Interviewer: The target is YCII-related domain-containing protein, and the binder is a nanobody.
Target sequence: MKYVLYYQSAPDVLEKAPIHGPAHRAYWREFLKNGSLLMIGPFANPEEGAMGIFTTREAAEAFAKEDPFVLNGVVTNWLVREWCECVIPE
Starting nanobody: QVKLEESGGGLVQAGGSLRLSCAASERPSSSSYTAWFRQAPGAEREFVAVINSGGEFTYYADSVKGRFTISRDNAKVTVYLQMNNLKREDTAVYFCAVLQDLWDIKKPADDTYWGQGTQVTVSS

The two are predicted to dock like this:
């Protein structure tokens, strides 16, 4: 079981994100170091949004609440979905 | 270690065109971005254009939008910058770079890979 944090990008994400990018990168690196964040990044078109994959719902929600991108309006909305991932045999 | 080699620079008259190439020694990570930066004499290095690993996303500085096109050929690990309607203000050394984070386009991080640069000179 994984927890997927989805972000909705602001209409001006391409202008705002580079301004707040350093703070956002430092922020998600903290969660990566403590093991609660597994993967993060924007979709191929960043105007469509971004996602992060977390080990717990609590970590995903705590991340969104204090993320510089949320606090500074780079993203306008977020939600967490439970992901029942499958292991694909080799 | 990714190594980058730019080519295609030179002297061109205003209104002309050039195509820059950036050859990588190996395919960059699927989570990385290839970008062009430029540096005019006495100026800071500035962002020009960026493309993601798959080629689905491109983004341009306002000063070149509509005139420059970034593209890639993943089979050859090469990224191109087509520069049309060149202006004197486009005169600079052009650098190919591989960024680990899309949002490094304002201030490239210390984990950025850089090429050696290629000179573009636009004459009046």
């Amino acid at each position: 079981m994984k927890y997927v944090l989805y972000y909705q990008s602001a209409p001006d994400v391409l202008e705002k994100a580079p301004i707040h990018g350093p703070a956002h990168r430092a922020y998600w690196r903290e969660f990566l170091k403590n093991g609660s964040l597994l993967m993060i990044g924007p979709f191929a078109n960043p105007e469509e949004g971004a996602m992060g994959i977390f080990t717990t719902r609590e970590a995903a929600e705590a991340f969104a609440k204090e993320d510089p991108f949320v606090l500074n309006g780079v993203v306008t909305n977020w939600l967490v979905r439970e992901w029942c991932e499958c292991v694909i045999p080799e | 270690q990714v190594k980058l080699e730019e080519s295609g620079g030179g002297l061109v008259q205003a209104g002309g065109s050039l195509r820059l190439s950036c050859a990588a020694s190996e395919r960059p990570s699927s989570s990385s971005y290839t970008a062009w930066f430029r540096q005019a004499p006495g100026a800071e290095r500035e962002f020009v254009a960026v493309i993601n690993s798959g080629g689905e996303f491109t983004y341009y500085a306002d000063s070149v939008k509509g005139r420059f096109t970034i593209s890639r050929d993943n089979a050859k690990v090469t990224v191109y910058l087509q520069m049309n309607n060149l202006k004197r203000e486009d005169t600079a050394v052009y650098f190919c770079a591989v960024l680990q984070d899309l949002w490094d386009i304002k201030k490239p991080a210390d984990d950025t890979y850089w090429g050696q640069g290629t000179q573009v000179t636009v004459s009046s």
Every structure discussed here is computed, and so is the direction of each change in binding; no measurement has confirmed any of it. The starting design is the incumbent. Is the p.Asp111Val variant predicted to retain less affinity for the target than it does?

Designer: Residues are counted straight along each chain, not by an antibody scheme. The binder's Asp111 sits in CDR3 and forms salt bridges with the target's Arg25 and Arg29, both on a helix. Yes, the variant is predicted to retain less. Val111 has no steady contact with the target. The binder's Asp101 picks up a salt bridge with Arg25 and its Lys107 packs against Pro22, but neither seems to make up the loss. The likely reason is charge: valine has none to offer two arginines. The incumbent stays.

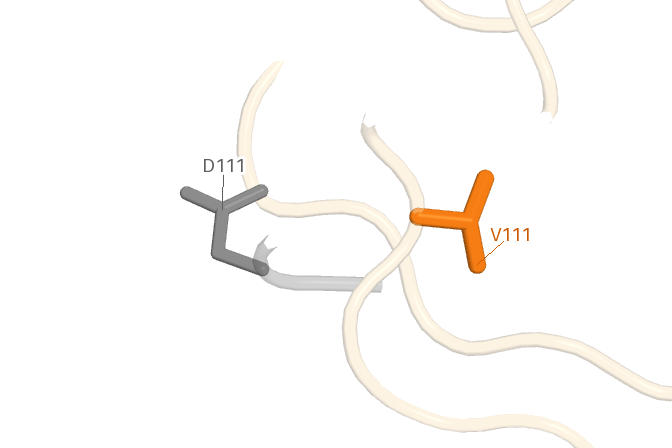
Close-up of p.Asp111Val with the old binder laid onto the new pose, the old side chain gray and the new one orange; no target residue, which would be blue, is close enough to be drawn. Here and below, any dashes link polar atoms that lie close in one sampled model; a bond that most other predictions lack is treated as absent in the text.

Interviewer: Judge p.Trp103Leu, also in CDR3: is binding to the target predicted to drop?

Designer: In the incumbent, the binder's Trp103 lies against five target residues: Leu14, Ala17, Pro18, Pro46 and Phe69. Yes, binding is predicted to drop, and by a wide margin. The model gives no reliable placement for the variant, so its new contacts can't be read. Leucine is nonpolar too, but smaller and without an aromatic ring, so it probably can't cover the same greasy surface. The starting design remains the incumbent.

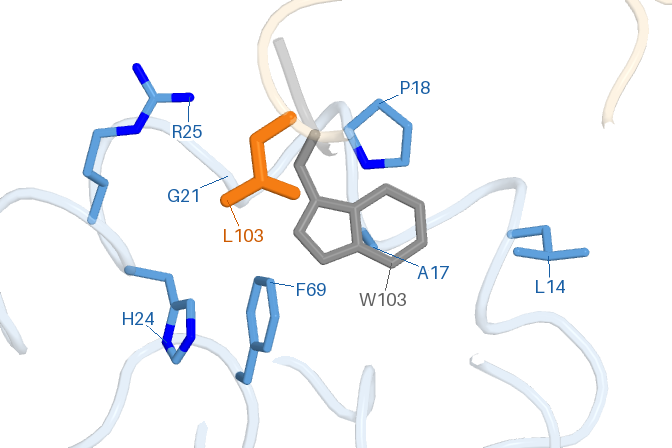
Close-up of p.Trp103Leu with the target's Leu14, Ala17, Pro18, Gly21, His24, Arg25 and Phe69.

Interviewer: Is p.Asp101Tyr predicted to strengthen how the binder holds onto the target?

Designer: The binder's Asp101, in CDR3, rests against the target's Arg25. No, binding is predicted to stay roughly where it was. Tyr101 keeps Arg25, adds Trp28 and forms a hydrogen bond with His24. Elsewhere on the binder, the side chain of Tyr59 hydrogen-bonds to the backbone of the target's Leu14, and Lys107 packs against Pro22. Those additions look favorable, yet the prediction barely moves, and the contacts don't say why. The incumbent is kept.

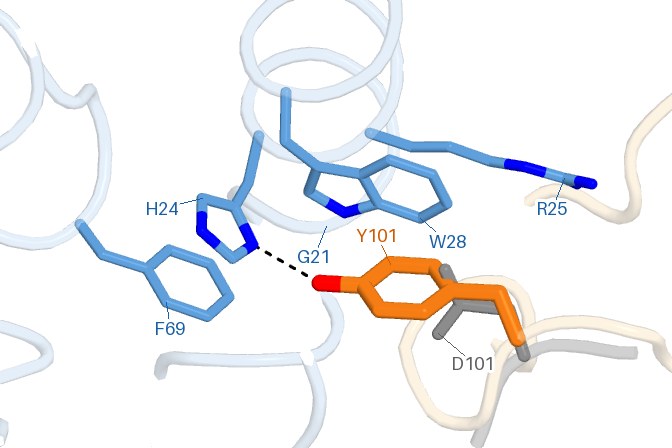
Close-up of p.Asp101Tyr with the target's Gly21, His24, Arg25, Trp28 and Phe69.

Interviewer: Should p.Asn52Lys be considered a predicted gain-of-binding variant?

Designer: Asn52 is in the binder's CDR2, at the edge of the interface, with only a marginal contact to Ala44 in a target loop. No, the change is predicted to lose binding. Lys52 finds no steady partner on the target, and the salt bridge between the binder's Asp111 and the target's Arg29 disappears. A small nonpolar residue like Ala44 offers nothing to lysine's charge, which may be part of the reason. The incumbent is unchanged.

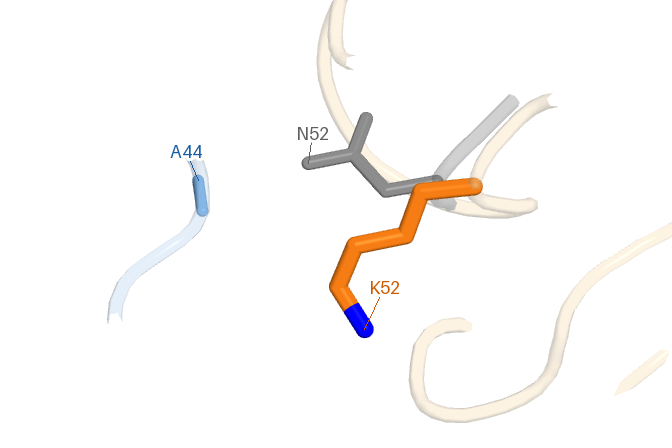
Close-up of p.Asn52Lys with the target's Ala44.

Interviewer: Assume p.Trp103Val were introduced. Is binding to the target predicted to drop?

Designer: The residue being replaced is the same tryptophan that covers Leu14, Ala17, Pro18, Pro46 and Phe69. Yes, a large drop is predicted. Again the model can't settle on a dependable arrangement, so no contacts can be assigned to Val103. Valine is smaller still than leucine, and lost aromatic surface is the probable explanation. The starting design stays in place.

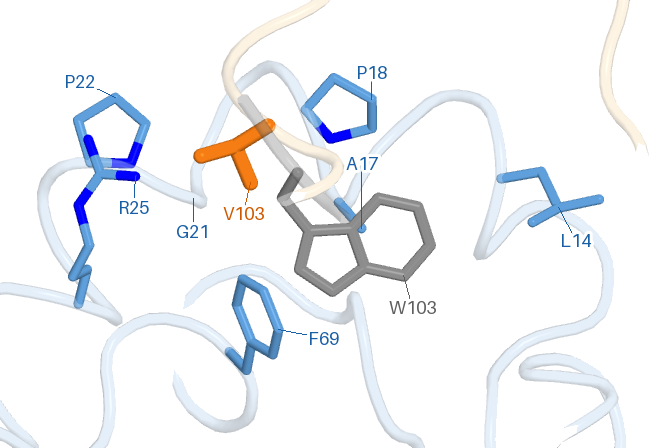
Close-up of p.Trp103Val with the target's Leu14, Ala17, Pro18, Gly21, Pro22, Arg25 and Phe69.

Interviewer: Is the target predicted to be held less tightly after p.Phe57Gly?

Designer: Phe57 is in the binder's CDR2, where its ring packs against the target's Leu14 and Pro46. Yes, much less tightly, according to the prediction. The variant's pose is too uncertain to interpret. Glycine has no side chain beyond a hydrogen, so it presumably leaves those two nonpolar residues without a partner. The incumbent carries on.

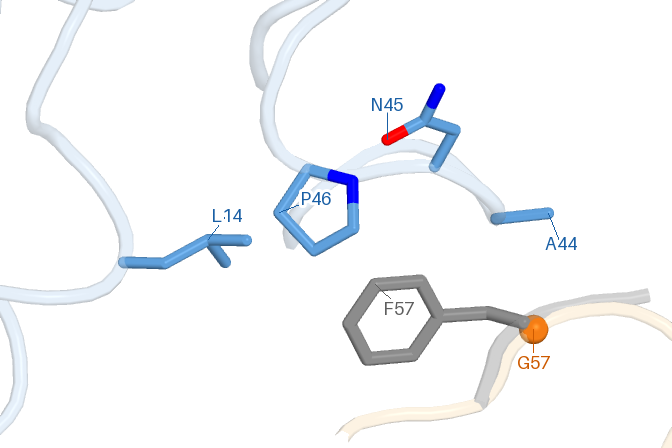
Close-up of p.Phe57Gly, the variant laid onto the earlier design's pose, with the target's Leu14, Ala44, Asn45 and Pro46.

Interviewer: Back to position 52. Is the p.Asn52Trp variant predicted to retain less affinity than the incumbent?

Designer: Asn52 has that slight contact with the target's Ala44 and little else. Yes, the variant is predicted to retain less. Trp52 does pack against Ala44, but the binder's Leu102 loses its contact with Pro46. One inference is that the bulky ring gains a little at the edge at the expense of a contact elsewhere. The incumbent is still the starting design.

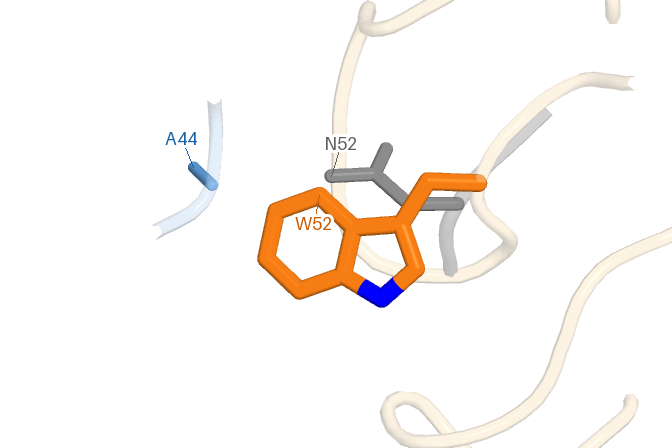
Close-up of p.Asn52Trp with the target's Ala44.

Interviewer: Judge p.Leu102Glu in CDR3: is binding predicted to drop?

Designer: The binder's Leu102 packs against the target's Pro46, next to the area Trp103 covers. Yes, binding is predicted to drop sharply. There is no trustworthy pose for Glu102, so its surroundings stay unknown. Putting a negative charge where a nonpolar side chain met a proline is the likely fault. The incumbent holds its place.

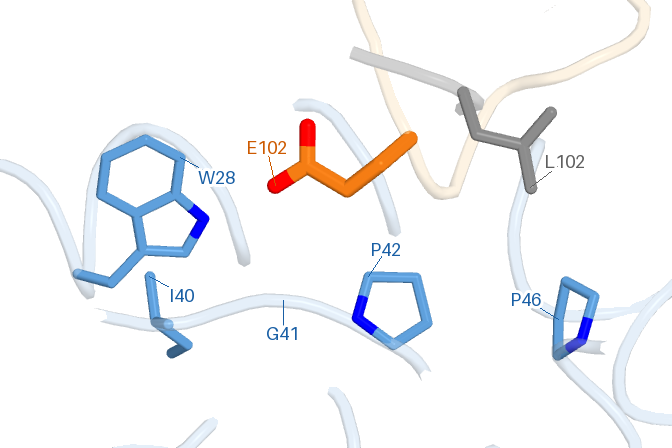
Close-up of p.Leu102Glu with the target's Trp28, Ile40, Gly41, Pro42 and Pro46.

Interviewer: Is p.Phe57Met predicted to strengthen the binder's hold?

Designer: Phe57 is the CDR2 ring shared between the target's Leu14 and Pro46. No, binding is predicted to get weaker, though the loss is smaller than with glycine. Met57 keeps Pro46 but gives up Leu14. The binder's Leu102 also lets go of Pro46, while its Asp101 gains a hydrogen bond with Trp28. Methionine is nonpolar but not aromatic, so it probably fills only part of the ring's role. The incumbent remains.

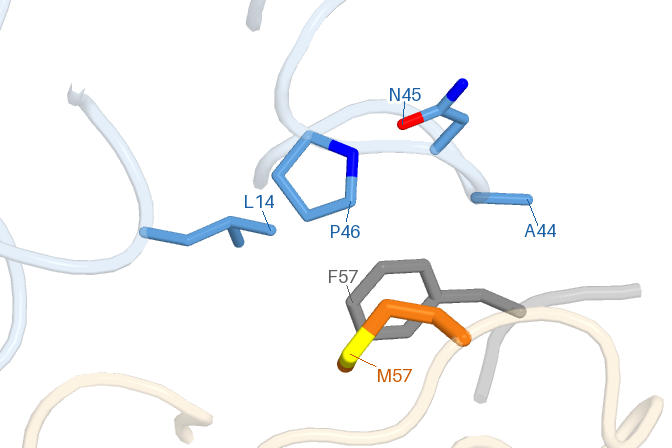
Close-up of p.Phe57Met with the target's Leu14, Ala44, Asn45 and Pro46.

Interviewer: And p.Phe57Arg: should that be considered a predicted gain-of-binding variant?

Designer: It replaces the same contacts, with the target's Leu14 and Pro46. No, it is predicted to lose binding, and heavily. The model offers no clear picture of where Arg57 goes. Arginine is long enough to reach, so its positive charge beside nonpolar residues is the more likely problem. The starting design is still the one to beat.

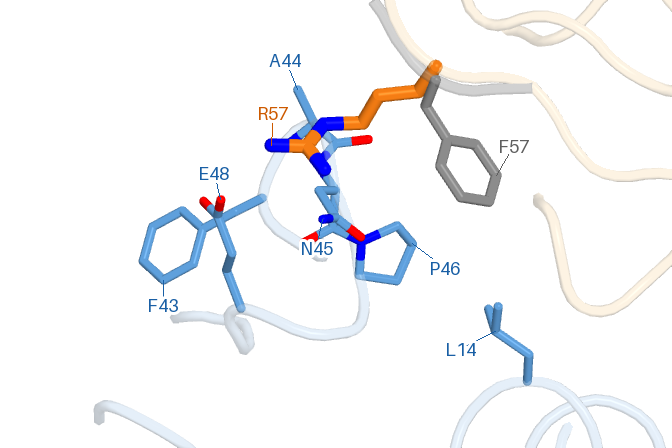
Close-up of p.Phe57Arg, the variant laid onto the earlier design's pose, with the target's Leu14, Phe43, Ala44, Asn45, Pro46 and Glu48.

Interviewer: Assume p.Trp103Ile were introduced. Is binding predicted to drop?

Designer: Trp103 still spans Leu14, Ala17, Pro18, Pro46 and Phe69 on the target. Yes, a large drop is predicted, and once more without a pose firm enough to read. Isoleucine shares the shortcoming of leucine and valine: it is greasy, but smaller than tryptophan and not aromatic. The incumbent stays.

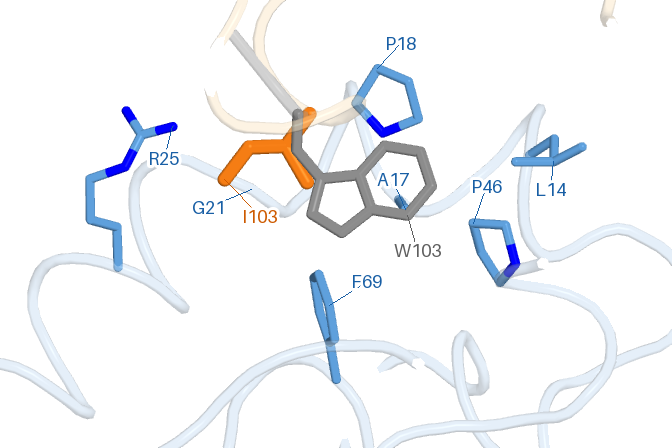
Close-up of p.Trp103Ile with the target's Leu14, Ala17, Pro18, Gly21, Arg25, Pro46 and Phe69.

Interviewer: Is the target predicted to be held less tightly after p.Tyr59Leu?

Designer: The binder's Tyr59, in CDR2, packs against the target's Leu14. No, more tightly, by the prediction. Leu59 packs against Leu14 as well, and the binder's Asp101 no longer rests firmly on Arg25. The contact list therefore doesn't explain the gain. A fully nonpolar side chain may simply suit Leu14 better than one carrying a hydroxyl. This variant becomes the incumbent.

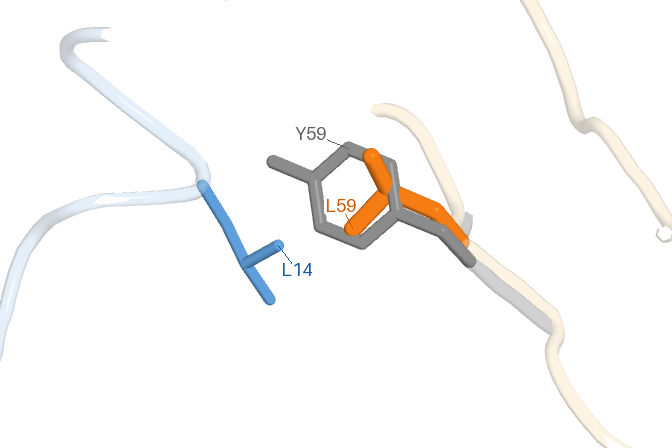
Close-up of p.Tyr59Leu with the target's Leu14.

Interviewer: So Leu59 is carried forward. Is p.Asp104Phe, added to it, predicted to retain less affinity than this new incumbent?

Designer: The binder's Asp104, in CDR3, makes a salt bridge with the target's Arg25. No, the variant is predicted to hold more. Phe104 gives up the salt bridge and packs against Gly21, Pro22 and Arg25. The inference is that a broad aromatic ring gets more from this stretch of helix than a small charged group does. The incumbent now carries both Leu59 and Phe104.

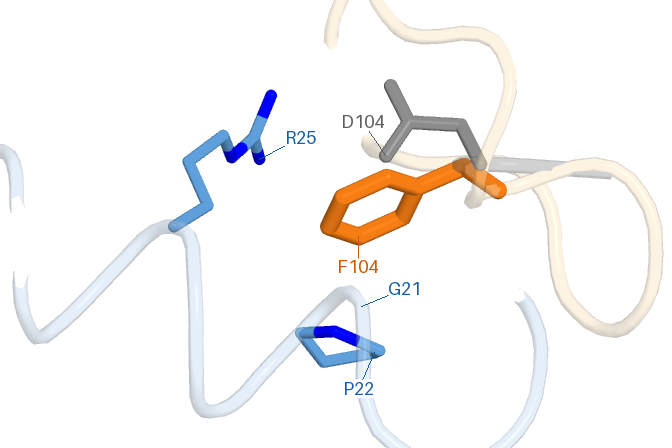
Close-up of p.Asp104Phe with the target's Gly21, Pro22 and Arg25.

Interviewer: p.Trp103Val comes round again, now on that background. Judge it: is binding predicted to drop?

Designer: Trp103 has the same five target neighbors as before: Leu14, Ala17, Pro18, Pro46 and Phe69. Yes, binding is predicted to drop by a large amount, as it did on the starting design. The pose is again unreliable. Phe104 evidently doesn't compensate in the model, and the missing aromatic bulk remains the likely reason. The incumbent is unchanged.

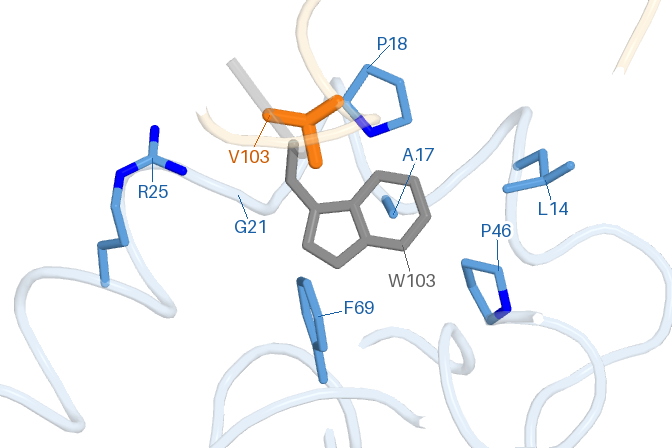
Close-up of p.Trp103Val on the newer background with the target's Leu14, Ala17, Pro18, Gly21, Arg25, Pro46 and Phe69.

Interviewer: Is p.Asp111Gln predicted to strengthen how the binder holds on?

Designer: In this incumbent, the binder's Asp111 has a salt bridge with the target's Arg25 alone. No, binding is predicted to become far weaker. Gln111 makes no steady contact with the target. Glutamine is polar but uncharged, so it can't replace the salt bridge, which fits the loss seen with valine. The incumbent with Leu59 and Phe104 stays.

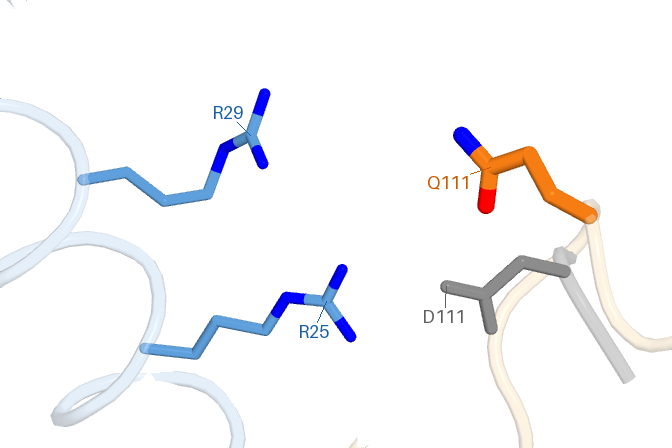
Close-up of p.Asp111Gln with the target's Arg25 and Arg29.

Interviewer: p.Asp101Tyr was predicted to be neutral on the starting design. Should it be considered a predicted gain-of-binding variant here?

Designer: Asp101 now has only a passing contact with the target's Arg25. No, the change is predicted to lose binding, and by a lot. Yet Tyr101 packs against Gly21, Arg25 and Trp28, so the contacts don't explain the result. The background differs from the earlier one by both Leu59 and Phe104, and nothing here separates their effects. The incumbent is kept.

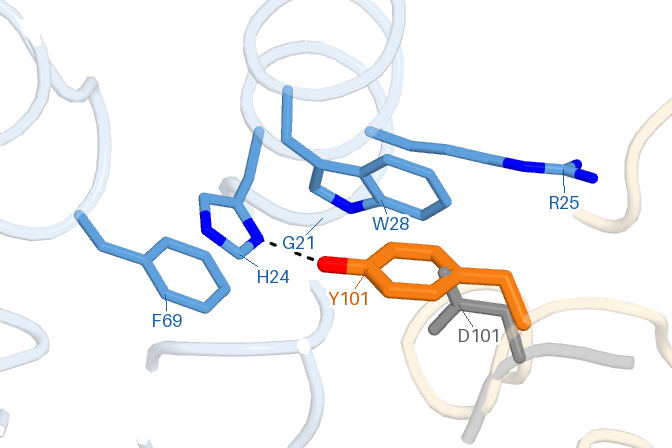
Close-up of p.Asp101Tyr on the newer background with the target's Gly21, His24, Arg25, Trp28 and Phe69.

Interviewer: Assume p.Tyr33Leu were introduced in CDR1. Is binding predicted to drop?

Designer: The binder's Tyr33 only just reaches the target's Pro42, on a strand. Yes, a large drop is predicted. Leu33 has no steady contact, and the whole binder shifts. Phe57 trades Leu14 for Asn45, Trp103 loses Leu14 and Pro18 but meets Val13, and Leu102 meets Pro42. The loss of the main nonpolar contacts fits the drop, but why this residue triggers the shift isn't clear. The incumbent stands.

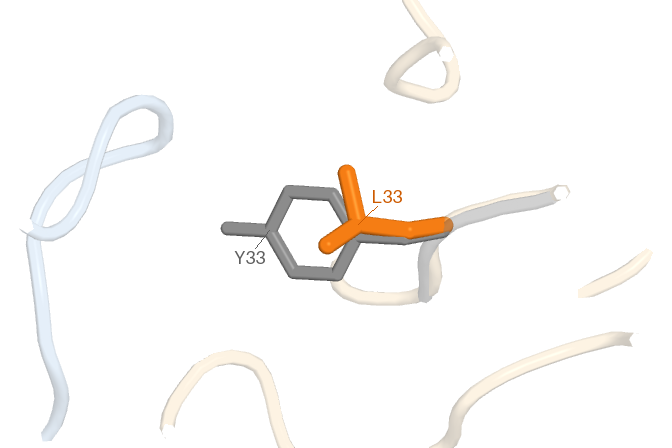
Close-up of p.Tyr33Leu with the old binder laid onto the new pose; no target residue is close enough to be drawn.

Interviewer: Is the target predicted to be held less tightly after p.Lys107Phe?

Designer: The binder's Lys107, in CDR3, has no steady contact with the target in the incumbent. No, more tightly, the prediction says. Phe107 packs against Ile19 and Pro22. A nonpolar ring probably suits those two residues better than lysine's charged end. This variant becomes the incumbent.

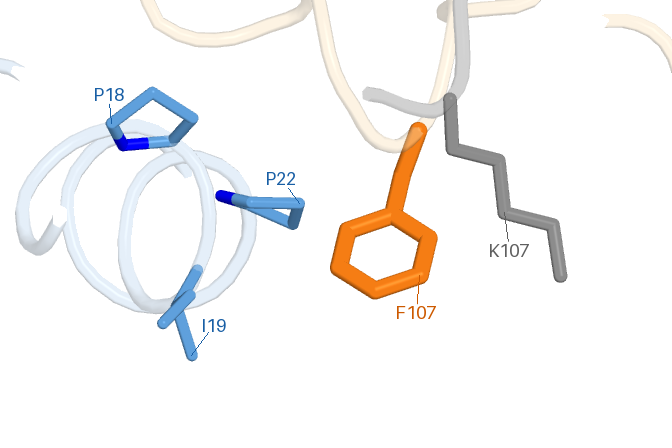
Close-up of p.Lys107Phe with the target's Pro18, Ile19 and Pro22.

Interviewer: Which design is the overall best?

Designer: The one that combines p.Tyr59Leu, p.Asp104Phe and p.Lys107Phe. It is predicted to bind far better than the starting design, and its modelled interface is confident.
Final design: QVKLEESGGGLVQAGGSLRLSCAASERPSSSSYTAWFRQAPGAEREFVAVINSGGEFTLYADSVKGRFTISRDNAKVTVYLQMNNLKREDTAVYFCAVLQDLWFIKFPADDTYWGQGTQVTVSS

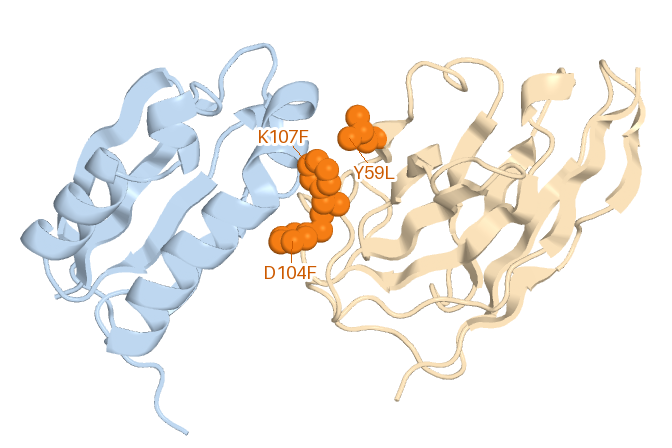
The whole final complex, with the target pale blue, the binder pale orange, and the side chains that differ from the start shown as orange spheres.

Interviewer: What does this target want from a binder?

Designer: The predictions favor a mostly nonpolar, aromatic surface, anchored by one acid. Trp103 matters most clearly: leucine, isoleucine and valine are all predicted to cost a great deal, so keep the tryptophan against Leu14, Ala17, Pro18, Pro46 and Phe69. Position 57 favors phenylalanine; methionine is a poorer substitute, and glycine and arginine are much worse. Leucine is preferred over tyrosine at 59, beside Leu14. Phenylalanine is favored at 104 and 107, where it covers Gly21, Pro22, Arg25 and Ile19.

At 111, keep the aspartate for its salt bridge with Arg25, since neither valine nor glutamine replaces it. Avoid a negative charge at 102, where only glutamate was tried in place of leucine. Position 52 gains nothing from lysine or tryptophan, and Tyr33 is best left alone, though only leucine was tested there. Position 101 carries a caution: tyrosine is predicted to be neutral on the starting design but strongly unfavorable once Leu59 and Phe104 are both present. A change is worth judging again whenever the background moves, and extra contacts alone don't promise a better prediction.